Side-chain substitutions in a minibinder against a Chloroflexota DUF1330 protein

The target is a DUF1330 domain-containing protein from a Chloroflexota bacterium, and the starting design is a 90-residue helical minibinder.

Target sequence: MSAYVIAQFDVNDVDMYYEYASKIFETTKGYGGRILAANDAEVREGSIPHLRTIVGEFPSLEKARAWYESEGYQAIIGLRHNSTTGHLFMVEGLVMPPRDNKAGE

Starting design: SELEKLLPELAPKMKEVMTKYGKDKGISDAEVDSKVSKVEAETAKKIKDLKKPSDLLYVMIKNAAKIFGGAASQPILDQFIYSAQSILNQ

This is the structural model for those sequences.
Amino acid sequence: MSAYVIAQFDVNDVDMYYEYASKIFETTKGYGGRILAANDAEVREGSIPHLRTIVGEFPSLEKARAWYESEGYQAIIGLRHNSTTGHLFMVEGLVMPPRDNKAGE
Amino acid sequence: SELEKLLPELAPKMKEVMTKYGKDKGISDAEVDSKVSKVEAETAKKIKDLKKPSDLLYVMIKNAAKIFGGAASQPILDQFIYSAQSILNQ
């Protein structure tokens, strides 16, 4: 069952943010994490305080928690805290069936 | 080296991103080609001093910000950084 790590923020220090962003891939790889989206949110209803949205996917909430608490991520988390204003939160995914393969022909 | 093989794979990704999103910033396809080539050349000058793919990405991003200027907005550079993971995970 997948889990999603969602961060929404404004970038206050661009150079420090790029330092963080360039390093995050090495921290998520060992936990099966991958980034699914990275863009400014398109608001259709209501409002959100911060537009830049990053969505990561992990194989489980346990893996997402382990990544967040990992020595590798904790070593760079200060770069995000000191370069952005916003939030990071996790949500456990639904149990999803595999996507259908294309019809056998 | 490993990084020397990665750089020519990453440069086309940057071209793809900048071509797709650079139009709103007034950058022609020819200007994108020229500037990505310059980013690749400047990054190559430093590549022997780099140890990890994250170092390579950081240097490429810094060079892109310098060479593209305001056209390399933060959301556009995020598109490059995070989509590059598919190249780096191979």

The binder engages the target through its third and fourth helices. Helix 3 lies along a helical stretch of the target, from Asp15 to Lys23. Helix 4 meets the same stretch and also reaches strand residues, including the target's Ile35, Ala38, Arg52 and Ile54.

All structures and binding changes described here are computational predictions rather than experimental observations. Substitutions are made in the binder, and each variant is compared with the template, meaning the best design up to that point.

1. Y58S replaces a helix 3 tyrosine that rests against the target's Tyr18 and Glu19. The substitution is predicted to diminish binding. Ser58 makes no lasting contact with the target, probably because it is too short to reach the surface that the ring covered.

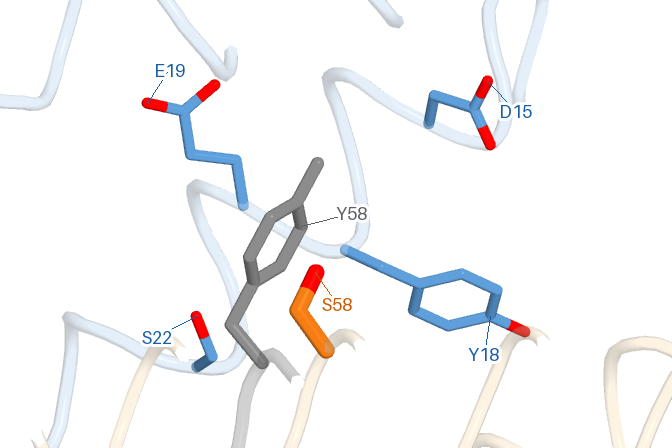
Y58S beside the target's Asp15, Tyr18, Glu19 and Ser22, with the old side chain in gray, the new one in orange and target residues in blue. In every panel, a dashed line is a polar contact in that particular model; the discussion ignores those that don't recur across predictions.

2. I61A and L77F together alter residues of helices 3 and 4 that both touch the target's Tyr18. Predicted affinity decreases. Both new side chains still meet Tyr18, and the binder's Ser73 backbone gains a hydrogen bond to the target's Arg52. Alanine may fill too little space, or phenylalanine too much, but their effects cannot be separated.

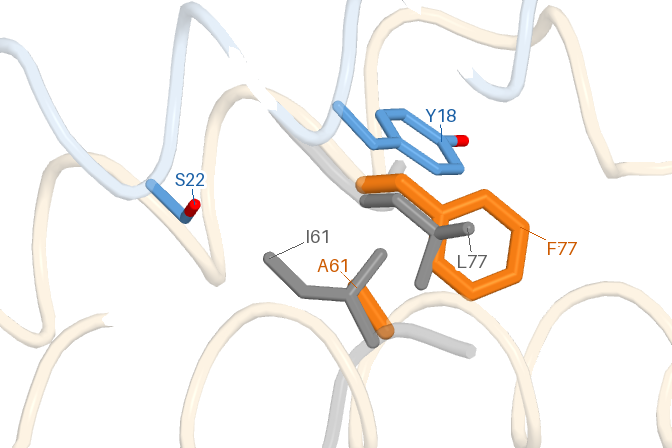
I61A and L77F with the target's Tyr18 and Ser22.

3. Q85E changes a helix 4 glutamine that touches the target's Phe25 and Ile35 and hydrogen-bonds to the Ile35 backbone. This is predicted to be neutral. Glu85 retains the hydrogen bond and the Phe25 contact while shifting its packing from Ile35 to Arg34, so its similar shape seems to serve equally well.

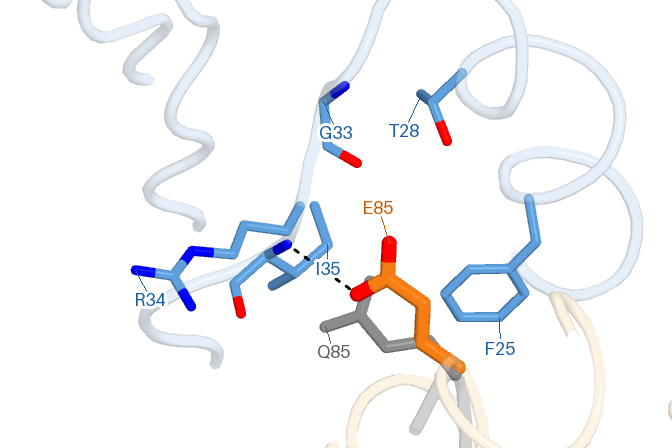
Q85E with the target's Phe25, Arg34 and Ile35.

4. Y58E puts an acid in place of the ring lying on the target's Tyr18 and Glu19. It is predicted to be strongly deleterious. Glu58 loses Tyr18 and brings a negative charge close to Glu19. Repulsion added to lost packing would explain a heavier penalty than serine incurs.

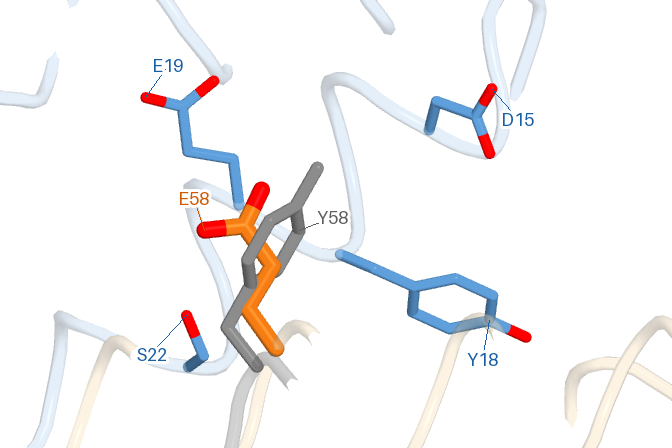
Y58E with the target's Asp15, Tyr18, Glu19 and Ser22.

5. I61T is combined with Y82F. Ile61 touches the target's Tyr18, while Tyr82, in helix 4, sits among the target's Ile24, Ile35, Ala38 and Ile54 and hydrogen-bonds to its Tyr17. The pair is predicted to boost binding and becomes the template. Thr61 stays against Tyr18, and Phe82 gives up the hydrogen bond but adds the target's Ala21 to its nonpolar neighbours. This variant alone cannot show which substitution helps.

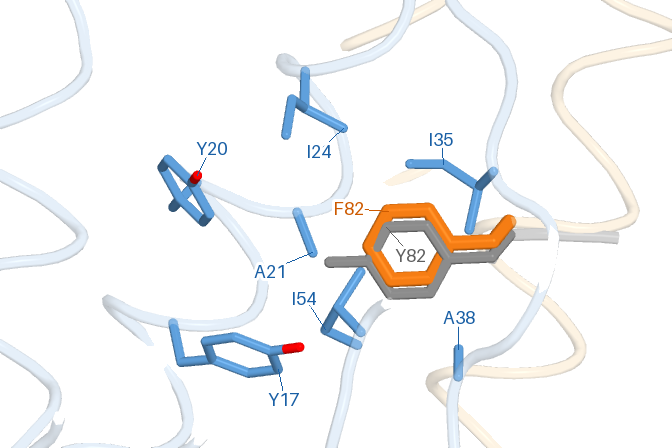
Y82F with the target's Tyr17, Ala21, Ile24, Ile35, Ala38 and Ile54.

6. F82Y restores the hydroxyl to the ring seated among the target's Ala21, Ile24, Ile35, Ala38 and Ile54. Predicted affinity is essentially unchanged, and the template keeps Phe82. The hydrogen bond to the target's Tyr17 returns, perhaps only repaying the cost of burying a polar group. Since either ring serves, the preceding gain most likely comes from Thr61.

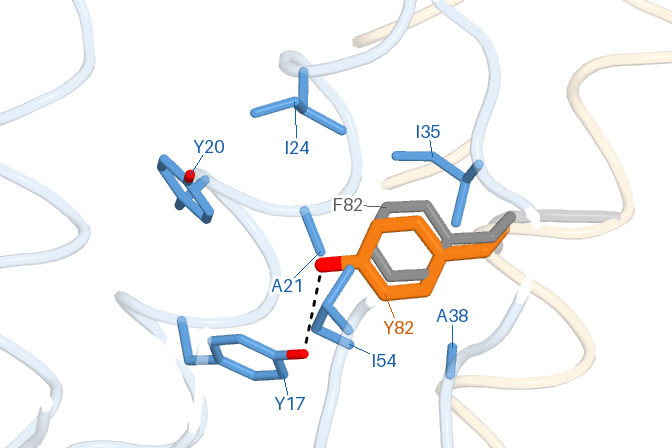
F82Y with the target's Tyr17, Ala21, Ile24, Ile35, Ala38 and Ile54.

7. S86D places a charge at a helix 4 position with no persistent target contact. Predicted affinity increases, and Asp86 is carried forward. It too stays clear of the target, although the binder's Gln79 regains a hydrogen bond to the target's Ala38 backbone and its Gln85 now touches the target's Arg34. The benefit may be indirect, through helix positioning or longer-range electrostatics.

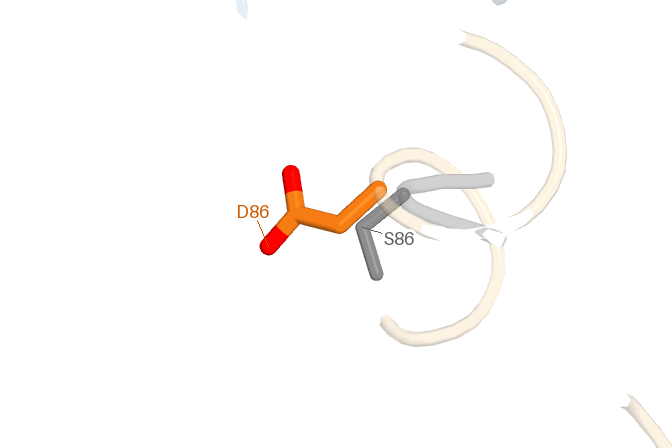
S86D, with no target residue near enough to be drawn.

8. T61M lengthens a helix 3 side chain that abuts the target's Tyr18. This is predicted to diminish binding sharply. Met61 still touches Tyr18, but the binder's Ile81 loses that ring and meets the target's Ser22 instead. The space seems to suit a compact residue, with a long one disturbing its neighbours.

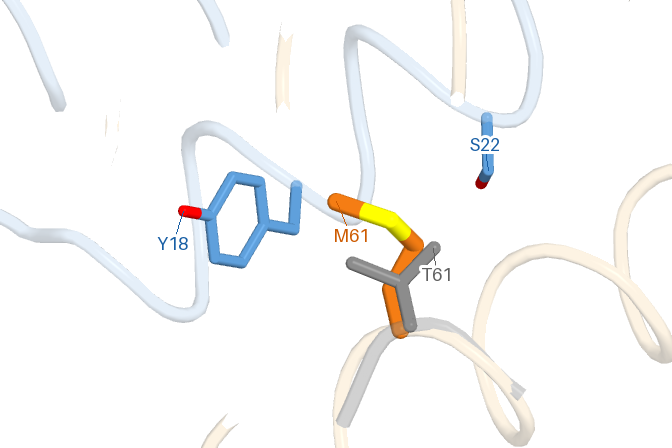
T61M with the target's Tyr18 and Ser22.

9. L88M exchanges a leucine near the end of helix 4 that leans on the target's Phe25. The change is predicted to be neutral, and Leu88 stays. Methionine makes the same contact, suggesting that either nonpolar side chain suffices at this edge of the interface.

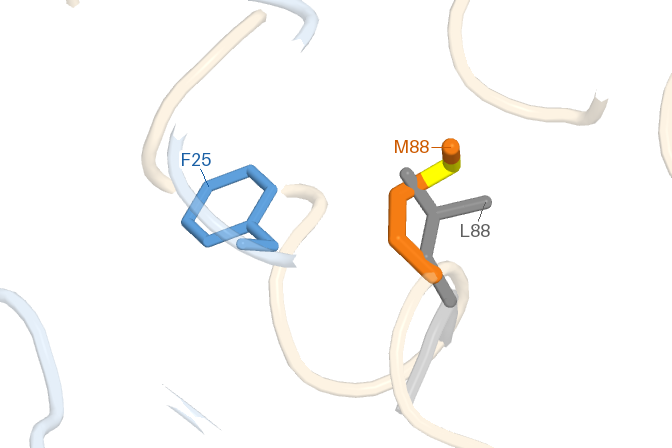
L88M with the target's Phe25.

10. L77M makes the same exchange at the helix 4 leucine beside the target's Tyr18. It is predicted to be beneficial, and Met77 joins the template. The contact partner is unchanged and so does not explain the gain. A flexible, unbranched chain with a polarizable sulfur may simply fit the aromatic ring more closely.

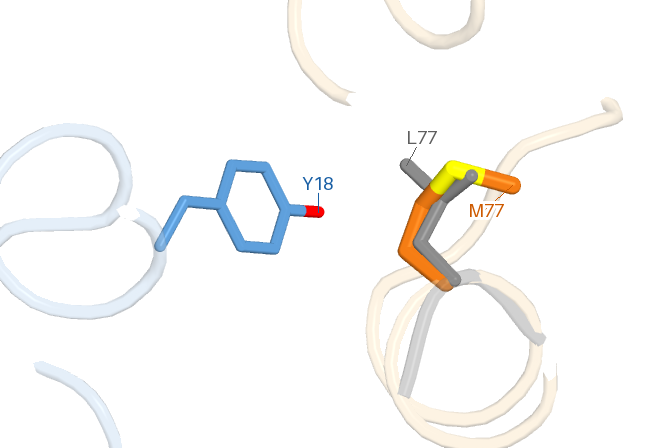
L77M with the target's Tyr18.

11. Q85F replaces the glutamine that now touches the target's Arg34 and Ile35 and hydrogen-bonds to the Ile35 backbone. Predicted affinity holds steady, and Gln85 remains. Phenylalanine cannot form that bond but nestles against the target's Ile24, Phe25 and Ile35. Nonpolar packing plausibly offsets the lost polar interactions, which include a salt bridge from the binder's Lys52 to the target's Glu26.

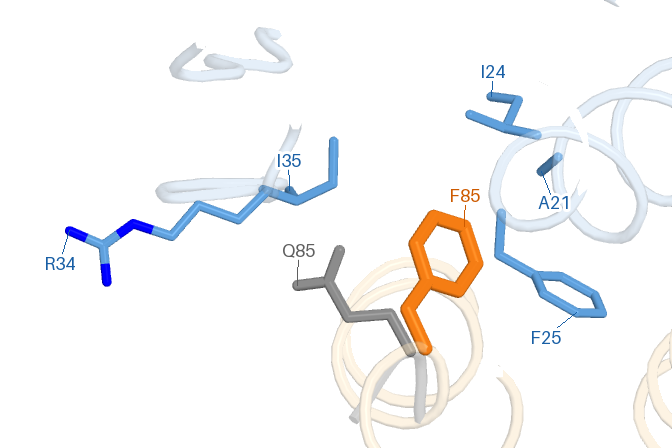
Q85F with the target's Ile24, Phe25, Arg34 and Ile35.

12. I81E introduces an acid where a helix 4 isoleucine covers the target's Tyr18 and Ala21. Predicted affinity decreases steeply. Glu81 keeps Ala21 and hydrogen-bonds to the target's Ser22 backbone, but loses Tyr18. That bond is probably poor compensation for placing a charge against a nonpolar patch.

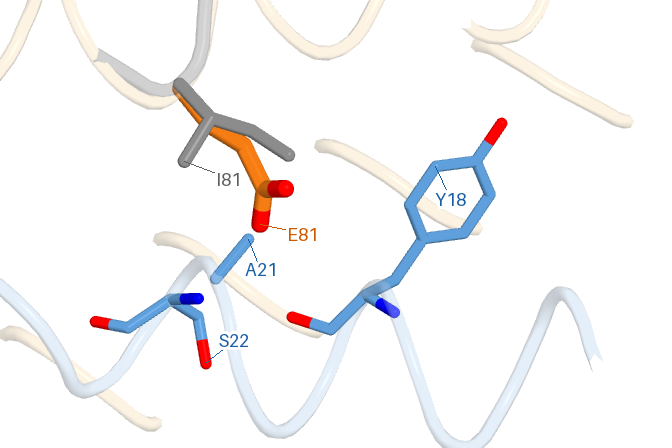
I81E with the target's Tyr18, Ala21 and Ser22.

13. K52H and D78I each remove a charge. The binder's Lys52, in a loop, pairs with the target's Glu26, while Asp78, in helix 4, forms a salt bridge with the target's Arg52 and a hydrogen bond with its Tyr17. Together they are predicted to be highly deleterious. His52 only grazes Glu26, and Ile78 lies against Tyr17, Tyr18 and Arg52 without polar bonds. Because the Lys52 bridge also disappears in the neutral Q85F variant, losing Asp78 is the likelier cause, though it is not isolated here.

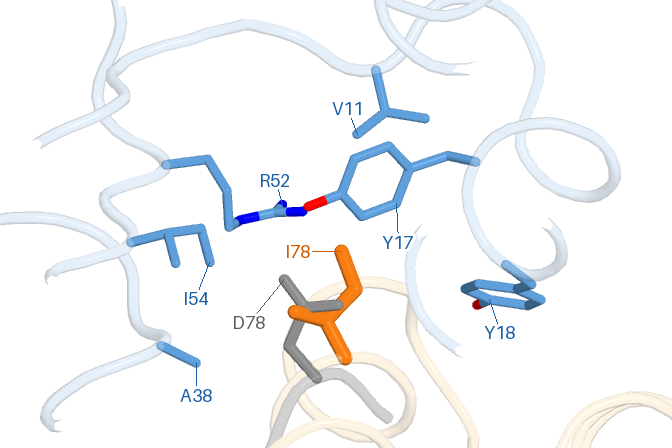
D78I with the target's Tyr17, Tyr18 and Arg52.

14. S54H and L57K both fall in helix 3. The binder's Ser54 touches the target's Lys23, Phe25 and Glu26, hydrogen-bonding to the last, and Leu57 lies on the target's Ser22 and Phe25. The combination is predicted to diminish binding greatly. His54 preserves the hydrogen bond and Lys57 still meets Ser22, but neither touches Phe25, and the binder's Leu88 loses it too. Uncovering this ring is a plausible cause, with either substitution possibly responsible.

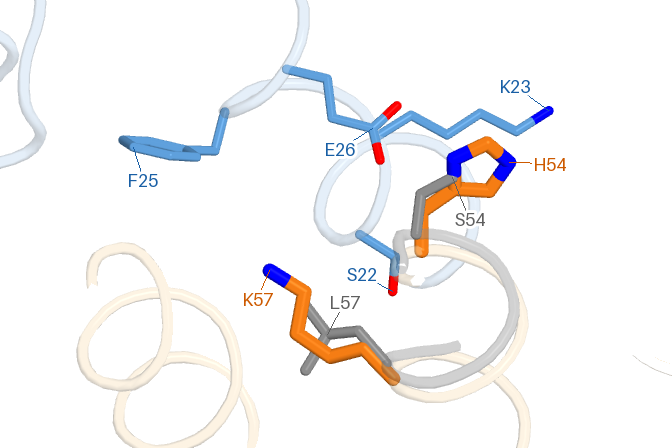
S54H and L57K with the target's Ser22, Lys23, Phe25 and Glu26.

15. P75A and I81Q alter helix 4, where Pro75 rests on the target's Asp40 and Arg52, and Ile81 on its Tyr18 and Ala21. Predicted affinity decreases markedly. Ala75 merely brushes the target's Asn39 and Arg52, while Gln81 trades packing against Tyr18 for a hydrogen bond to its backbone. The resemblance to I81E suggests that polarity is costly at position 81, although removing the proline may also contribute.

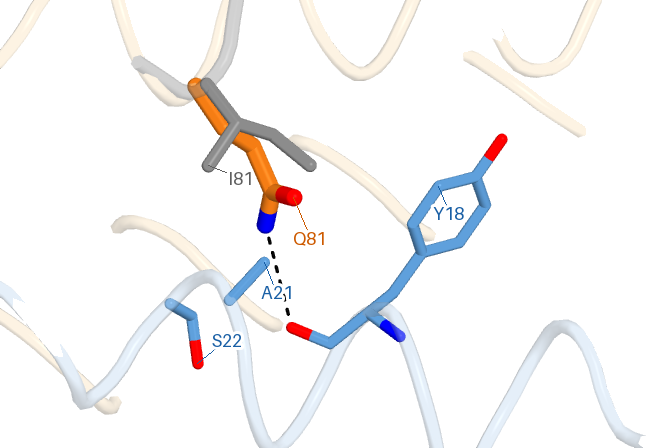
I81Q with the target's Tyr18, Ala21 and Ser22.

16. L57S shortens the leucine that spans the target's Ser22 and Phe25. The substitution is predicted to be deleterious. Ser57 hydrogen-bonds to Ser22 but no longer reaches Phe25. As with lysine at this position, the missing nonpolar contact with the ring probably matters.

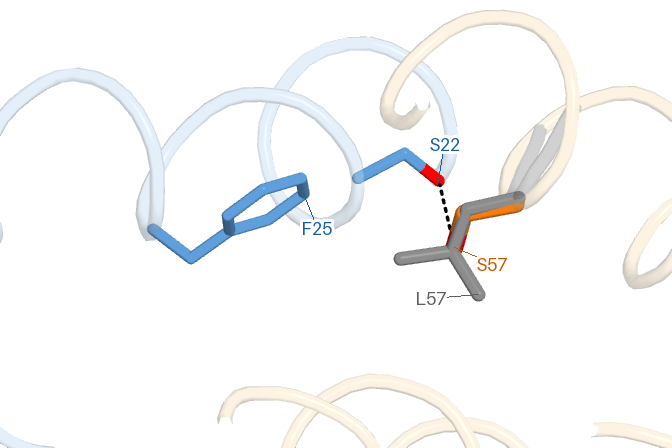
L57S with the target's Ser22 and Phe25.

17. Y58H substitutes a smaller ring for the tyrosine that covers the target's Tyr18 and Glu19 and whose backbone hydrogen-bonds to its Ser22. Little change in binding is predicted, and Tyr58 is retained. Histidine preserves all these interactions. Set beside serine and glutamate, it suggests that a flat ring matters more here than the tyrosine hydroxyl.

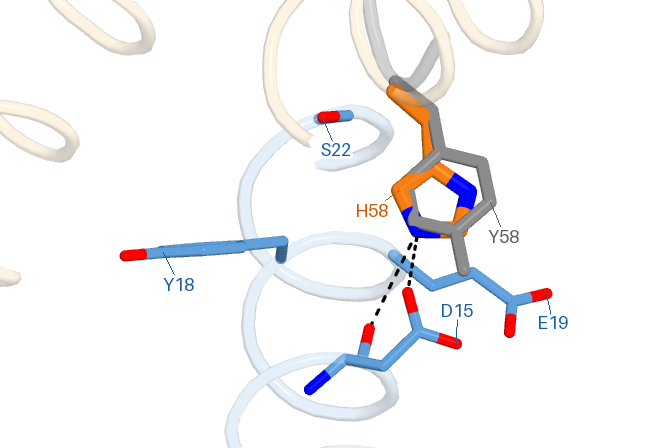
Y58H with the target's Tyr18, Glu19 and Ser22.

18. F82I puts a branched aliphatic residue in the pocket formed by the target's Ala21, Ile24, Ile35, Ala38 and Ile54. A large decrease in affinity is predicted. Ile82 reaches only Ile35. Hydrophobicity alone appears insufficient, since filling this pocket seems to take the length and breadth of phenylalanine or tyrosine.

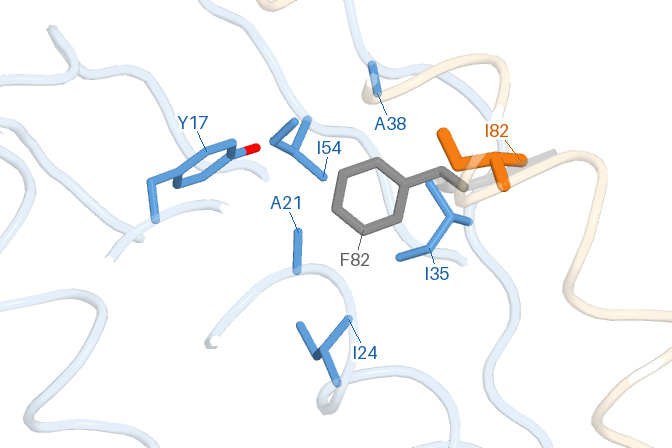
F82I with the target's Ala21, Ile24, Ile35, Ala38 and Ile54.

19. D78E adds a methylene to the aspartate that bonds with the target's Tyr17 and Arg52. This is predicted to diminish binding severely. Glu78 keeps both the hydrogen bond and the salt bridge, so its own contacts do not account for the loss. Elsewhere, the binder's Lys52, Ser54 and Pro75 part from the target's Glu26, Phe25 and Asp40, respectively, suggesting that the longer chain shifts the binder out of register.

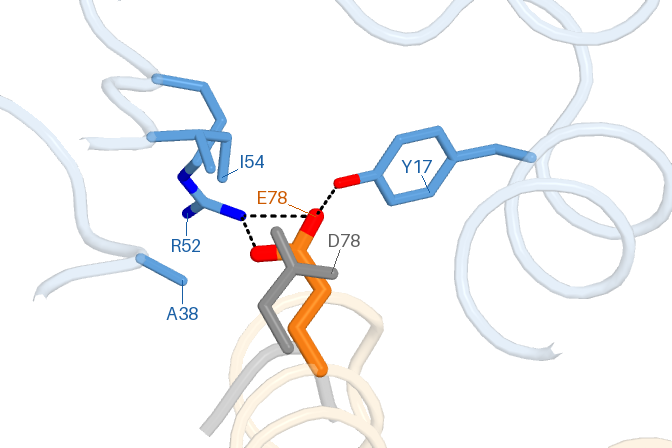
D78E with the target's Tyr17, Ala38, Arg52 and Ile54.

The best design overall is the template established in variant 10, which carries I61T, L77M, Y82F and S86D. It is predicted to bind far more strongly than the starting design, and its interface is modelled with confidence.

Final design: SELEKLLPELAPKMKEVMTKYGKDKGISDAEVDSKVSKVEAETAKKIKDLKKPSDLLYVMTKNAAKIFGGAASQPIMDQFIFSAQDILNQ

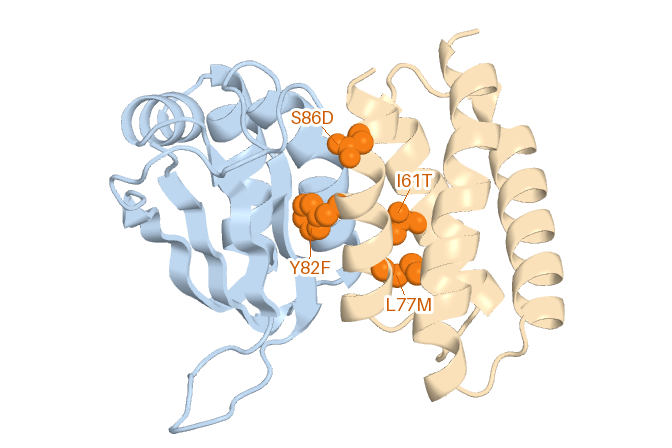
The whole final complex, with the target in pale blue, the binder in pale orange and side chains that differ from the start as orange spheres.

Against this target, the predictions favor close packing around its exposed aromatic residues. Its Tyr18 is best served by a ring at binder position 58 (tyrosine or histidine), a compact threonine at 61, methionine at 77 and a nonpolar isoleucine at 81. Its Phe25 favors nonpolar cover, from leucine at binder position 57 and leucine or methionine at 88. The pocket between the target's helix and strands calls for phenylalanine or tyrosine at binder position 82, and the target's Tyr17 and Arg52 are best matched by the short acid Asp78. Binder position 85 tolerates glutamine, glutamate or phenylalanine, and aspartate is favored at 86 despite making no direct contact.

The predictions disfavor serine or an acid at binder position 58, a long side chain at 61 or 78, polar residues at 57 or 81, and isoleucine in place of the ring at 82. In these variants, a new hydrogen bond does not make up for lost nonpolar packing, and even a substitution that conserves charge can be costly when its length changes.